Antibody Fv design against Paucilactobacillus acetyl-CoA carboxylase

Target, acetyl-CoA carboxylase (possibly a single domain): MIETVKQASELIIERLDKAFKPKLHHRYQLMVVDNVYDQTYNFFLDIWHQHNRRRSIPLHSVVTYELQFLEQVINQITANTNLTIVYINFHQQRWPLSQRIIYGRTLDVNKQRKS

Starting Fv, numbered sequentially along each chain: VH: QVKLVESGGGVVQPGRSLRLSCEASGFLVSDNNIHWVRQAPGKGLEWVAVIKSDGGNKYYADSVKGRFTISRDNSKNTVFMQMDSLRAEDTAVYYCHRPRSSPRSPRDYWGQGTLVTVSS VL: DIQMTQSPSTLSASVGDRVTITCRASQFVLNFVAWYQQKPGKAPKLLIYKASNLESGVPSRFSGSGSETHFTLTISSLQPDDVATYYCQETFGPPFTFGQGTKVEIK

The predicted pose of the binder on its target:
């Protein structure tokens, strides 16, 4: 009925494990996108091969649109992976539990390099 | 029944003001993001503004920033758009829109629109 | 701001034809794209959300695909009821920009 922190984190970890196969000359990161339009937090696995364009594989969309819920999901995921996590569209919001500022970036930087 | 009803459109001269209303029924505006989208006669859709459910955050298209103000009255279950310093290019049908946002807004709903005509 | 470039502007096809409309974003929008249908004098109607998810009540002949910057709306077998103007919209972040629209007509 309502997705729990455990259910969300386990699903993301499961899908990450299925998609993440460390390979030579590949770079990987977990990307979390705040989508204010549909009020979701969206998880992607980003993959680069050498100098090719980034590929972003969707893992899960968290529909519980509460920053404290997201922080708990992130904490569970980081207990199970050392991947870098990048935050998109969070606009320097502050994590409710840890009180750390969420430093993010935009995808515009990658687009500019392509042109 | 989910329903959005716009009102407040009309004919005004450039430089004047209008206030549009979007009255919701079947859901609470305080639980939902509510958007304004406009369409000039014979033209395409243009996103104008949103007021977020959290009660504080508002975003505007550059074409209206500084002139239009979106607001909300929860006791009337109504979203407003105050339009100041109106220009001819603001002539359009103005739609109130509640996008799909599962689980809070499991379906996409639009009002029927209200016409604003800005002419001298 | 993100620009959404939609093509073609007008499309004329026969009943039963496969129709494809494209939309390109000026920046990466991941899968945050919606498609709308609008008939004259009516409000738009959502067809597809998050690039490929069919909205409830929309006929299965409609489908969406794409990611990152290139997106398509496909009508597998054009019907007379599908005569309308179609819009893509990026739903990645405000401002939530629409494409210019594609008017679909029957030959």

Every structure and outcome below is a computed prediction, and none has been confirmed by experiment.

Round 1. Light-chain L30→W, in CDR-L1, leaves the modelled interface essentially unchanged. The tryptophan keeps the leucine's packing on target M31 and F44, reaches target S56 and P58, and hydrogen-bonds to the S56 backbone. The pose shifts, however, and light-chain K50 loses its salt bridge to target D38 while heavy-chain K52 gains one to target D34. Gains and losses appear to cancel, and the starting design remains the incumbent.

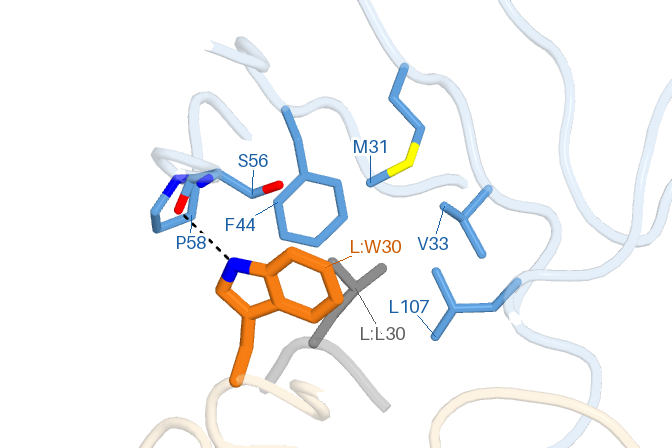
Light-chain L30→W, old side chain gray and new orange, with target residues including M31, F44, S56 and P58 in blue. Dashes in these pictures mark polar contacts in a single prediction; the text goes by what most predictions agree on, which may be fewer bonds.

Round 2. With heavy-chain R104→H, in CDR-H3, the modelled interface deteriorates. The arginine only grazes target Q39, and the histidine has no stable contact. Light-chain F92 also comes off target I88, so the cost may be indirect, perhaps through loop shape. The edit is dropped.

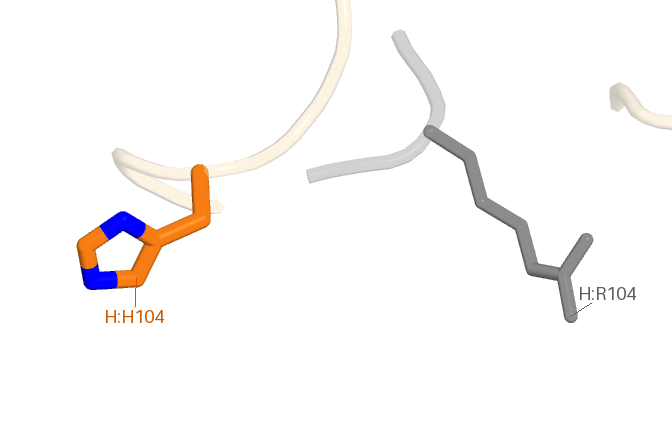
Heavy-chain R104→H, with the old binder overlaid on the new pose and no target residue near enough to draw.

Round 3. Heavy-chain H97→V, at the base of CDR-H3, makes no appreciable difference. Only a marginal contact with target Y37 disappears, suggesting that the histidine contributes little. The incumbent stands.

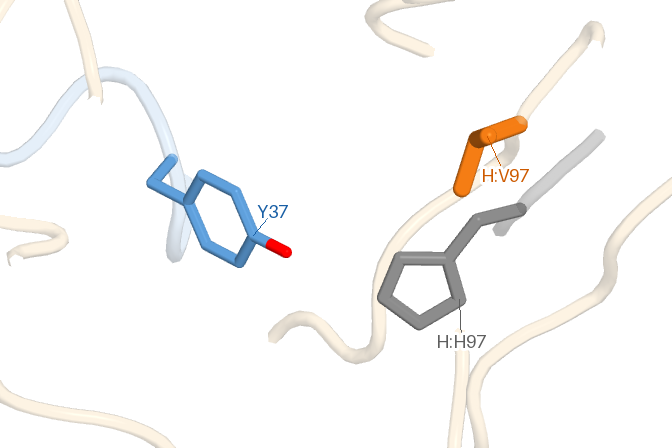
Heavy-chain H97→V beside target Y37.

Round 4. Light-chain F32→R, in CDR-L1, makes the modelled interface deteriorate sharply. The phenylalanine lies against target N35, N42 and F44, whereas the arginine variant cannot be placed reliably. A flexible, charged side chain is probably a poor substitute for a flat ring on this patch. F32 stays.

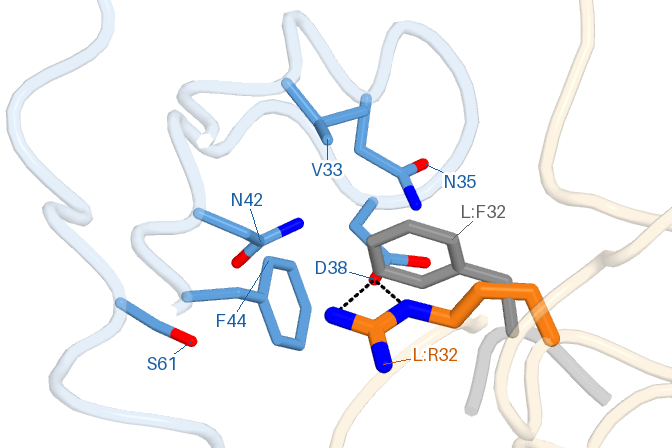
Light-chain F32→R with target residues including N35, N42 and F44.

Round 5. Heavy-chain R104→D + heavy-chain R107→T + light-chain F32→L brings a large deterioration, and the set is rejected. No dependable pose emerges. Of the replaced residues, only F32 has substantial target contacts, and leucine keeps its hydrophobicity but not its ring. That loss is a plausible cause, but so is stripping two positive charges from CDR-H3 and adding a negative one.

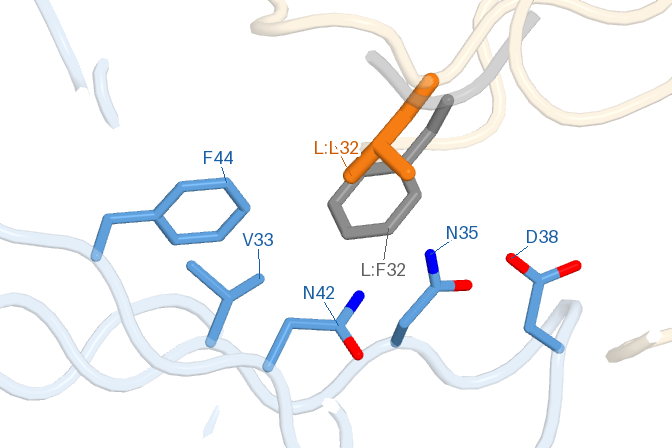
Light-chain F32→L with target residues including N35, N42 and F44.

Round 6. After light-chain T91→S, in CDR-L3, the modelled interface deteriorates severely. The threonine packs on target Y37 and hydrogen-bonds through its backbone to target N35, while the serine variant's pose is too uncertain to interpret. Serine lacks only a methyl group, which may support Y37 or hold the loop in shape. T91 is retained.

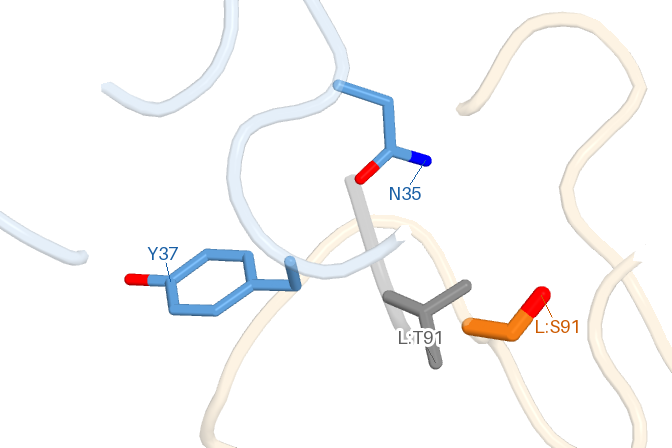
Light-chain T91→S with target N35 and Y37.

Round 7. Heavy-chain P99→A, in CDR-H3, improves the modelled interface and becomes the incumbent. Both residues pack on target Y37, so the contacts do not explain the gain. Removing the proline ring may let the loop settle more favorably.

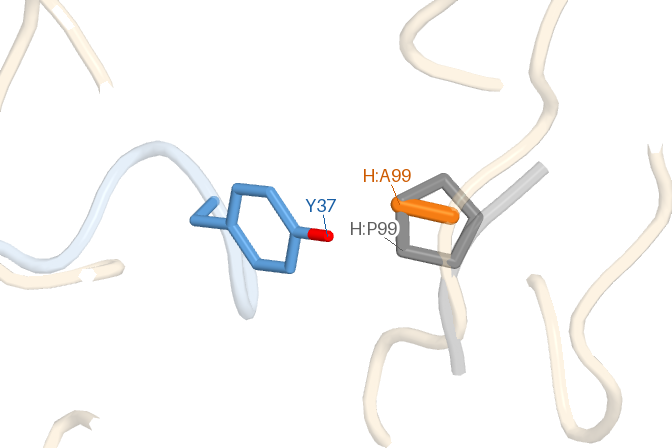
Heavy-chain P99→A beside target Y37.

Round 8. Under heavy-chain K52→T + S102→N + R104→V, the modelled interface deteriorates. In CDR-H3, N102 turns the serine's glancing contacts into a hydrogen bond to the target D38 backbone and packing on target T40 and V63, and V104 also meets V63. In CDR-H2, however, the shorter T52 gives up the lysine's packing on target V36. The pose shifts, heavy-chain N33 moves its hydrogen bond from the target V36 backbone to that of Y37, and heavy-chain H35 and A99 leave Y37. Disturbing this target loop may outweigh the new contacts, and the incumbent holds.

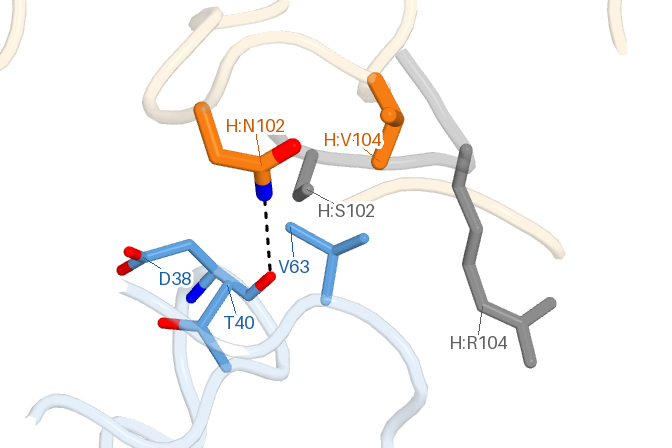
Heavy-chain S102→N and R104→V near target D38, T40 and V63, with the old binder overlaid on the new pose.

Round 9. Heavy-chain S53→L + heavy-chain S102→H + light-chain F28→H yields a poorer modelled interface and is discarded. Both heavy-chain positions stay at the fringe of the target despite their added bulk. In CDR-L1, F28 packs on target R54, D108 and V109, whereas the smaller, more polar histidine only brushes that area. This is the most visible loss, although it is not tested alone.

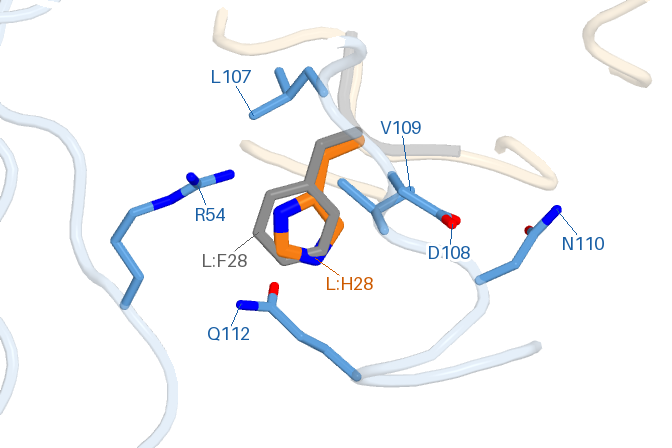
Light-chain F28→H with target residues including R54, L107, D108 and V109.

Round 10. The modelled interface improves with heavy-chain N57→K + heavy-chain P103→R + light-chain F96→L, and all three enter the incumbent. In CDR-H2, where the asparagine makes no lasting contact, the longer lysine hydrogen-bonds to target Q92 and the H91 backbone and packs on target Q93. R103 keeps the proline's contact with target V63. In CDR-L3, L96 stays on target Y37 but releases target V36. The pose shifts, bringing heavy-chain V50 onto V36 and giving heavy-chain N33 hydrogen bonds to target Q39 and Y65. The gain cannot be assigned to one edit.

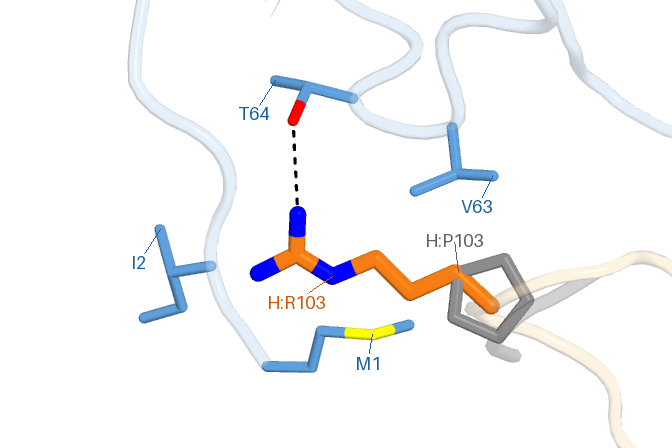
Heavy-chain P103→R with target M1, I2, V63 and T64.

Round 11. Heavy-chain S101→I + heavy-chain S102→G + light-chain F92→I causes the modelled interface to deteriorate. S102 now forms hydrogen bonds with target D38 through both side chain and backbone, and glycine loses them. I101 keeps target Q39 but leaves D38. In CDR-L3, I92 retains its backbone hydrogen bond to target N89 but trades target I88 for L107. Removing hydroxyls beside the acidic D38 is a likely contributor, and the set is not kept.

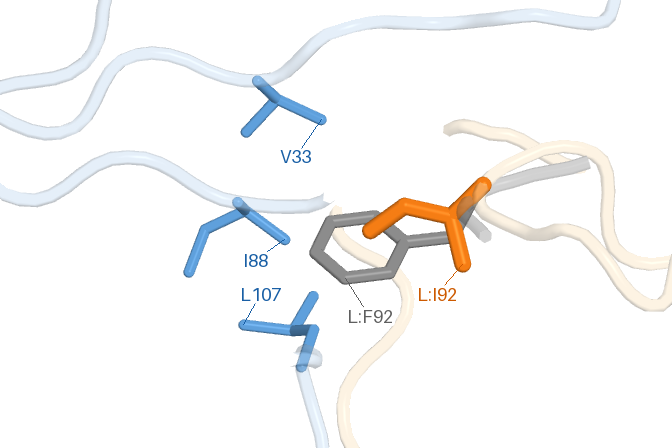
Light-chain F92→I with target V33, I88 and L107.

Round 12. A steep deterioration follows heavy-chain R103→P + heavy-chain R104→N + light-chain F92→L. The Fv adopts a different pose. P103 lacks the arginine's contact with target V63, and position 104 stays clear of the target. L92 abandons target I88 and N89 for L107 and V109. Both aliphatic replacements of F92 thus lose I88, hinting that the ring suits this site, though neither is isolated. The incumbent is unchanged.

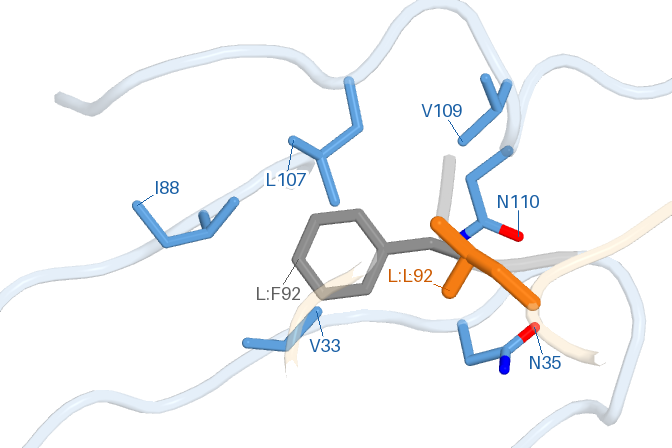
Light-chain F92→L with target residues including I88, L107 and V109.

Round 13. Heavy-chain I34→V + K57→S + R103→A improves the modelled interface, giving a new incumbent. Position 34, in CDR-H1, has no steady target contact before or after. S57 surrenders the lysine's hydrogen bonds and only skims target Q93, so those bonds seem dispensable. Alanine is enough to keep position 103 on target V63. Meanwhile heavy-chain S101 gains a hydrogen bond to target Q39, and heavy-chain R104 gains one to the target Y65 backbone, suggesting a better-seated CDR-H3.

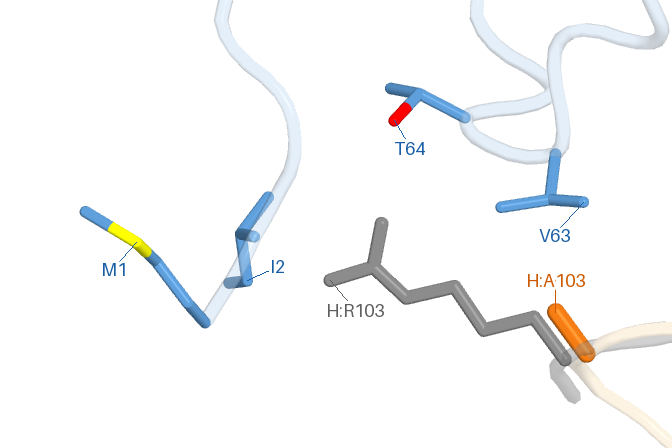
Heavy-chain R103→A with target M1, I2, V63 and T64.

Round 14. With heavy-chain N33→M + heavy-chain S53→T + light-chain L30→I, the modelled interface deteriorates and the incumbent is retained. T53 remains peripheral, and I30 packs on target F44 as the leucine does. In CDR-H1, N33 hydrogen-bonds to target V36, Q39 and Y65, whereas methionine merely packs on V36 and Q39. Losing this polar network is the likeliest cause, although the edits are not separated.

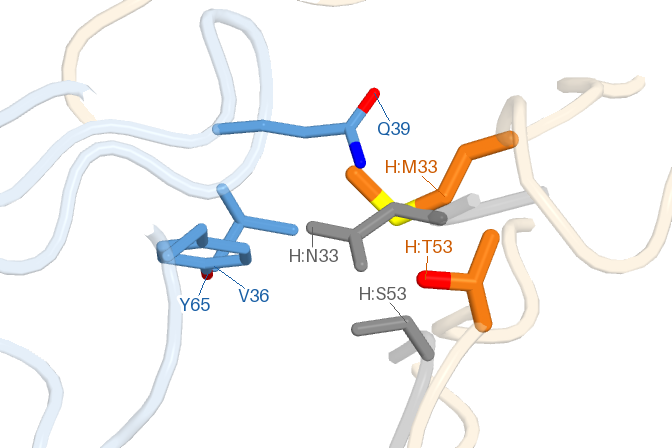
Heavy-chain N33→M and S53→T with target V36, Q39 and Y65.

The best design comes from round 13 and carries heavy-chain I34→V + N57→S + P99→A + P103→A and light-chain F96→L. Its modelled interface is confidently predicted and far better than that of the start.

Final Fv: VH: QVKLVESGGGVVQPGRSLRLSCEASGFLVSDNNVHWVRQAPGKGLEWVAVIKSDGGSKYYADSVKGRFTISRDNSKNTVFMQMDSLRAEDTAVYYCHRARSSARSPRDYWGQGTLVTVSS VL: DIQMTQSPSTLSASVGDRVTITCRASQFVLNFVAWYQQKPGKAPKLLIYKASNLESGVPSRFSGSGSETHFTLTISSLQPDDVATYYCQETFGPPLTFGQGTKVEIK

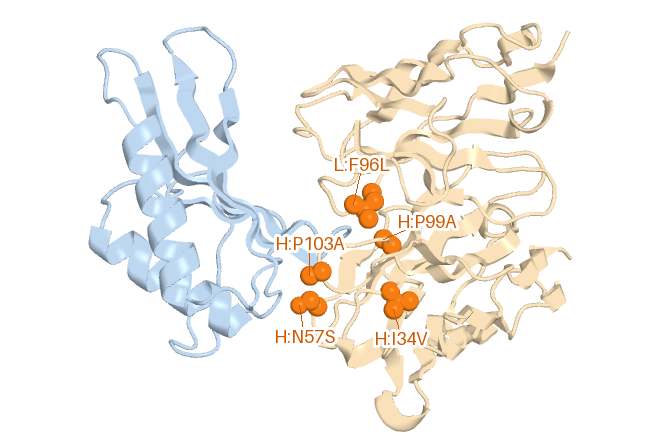
The final complex, target pale blue and binder pale orange, with side chains that differ from the start as orange spheres.

The predictions favor a binder that encloses the target's V36–Y37–D38 loop and its flanks. Target Y37 takes compact packing from heavy-chain A99 and light-chain T91 and L96, plus a hydrogen bond from light-chain Y36. Target V36 rests on heavy-chain V50 and K52, and K52 also pairs with target D34. Target D38 is met by positive charges at heavy-chain R100 and light-chain K50 and by small hydroxyl residues at heavy-chain S101 and S102. The amide of heavy-chain N33 links target V36, Q39 and Y65. Aromatic rings are favored at light-chain F32, against target N35, N42 and F44, and more tentatively at light-chain F92, against target V33 and I88, and light-chain F28, against target R53 and R54.

Small residues suffice at heavy-chain 57 and 103, and extra bulk at light-chain 30 brings no net gain. The models argue against trimming light-chain T91 to serine, putting arginine at light-chain 32, or replacing heavy-chain R104, since every design doing so fares worse. On evidence from combined edits only, they also disfavor replacing heavy-chain N33 or S102.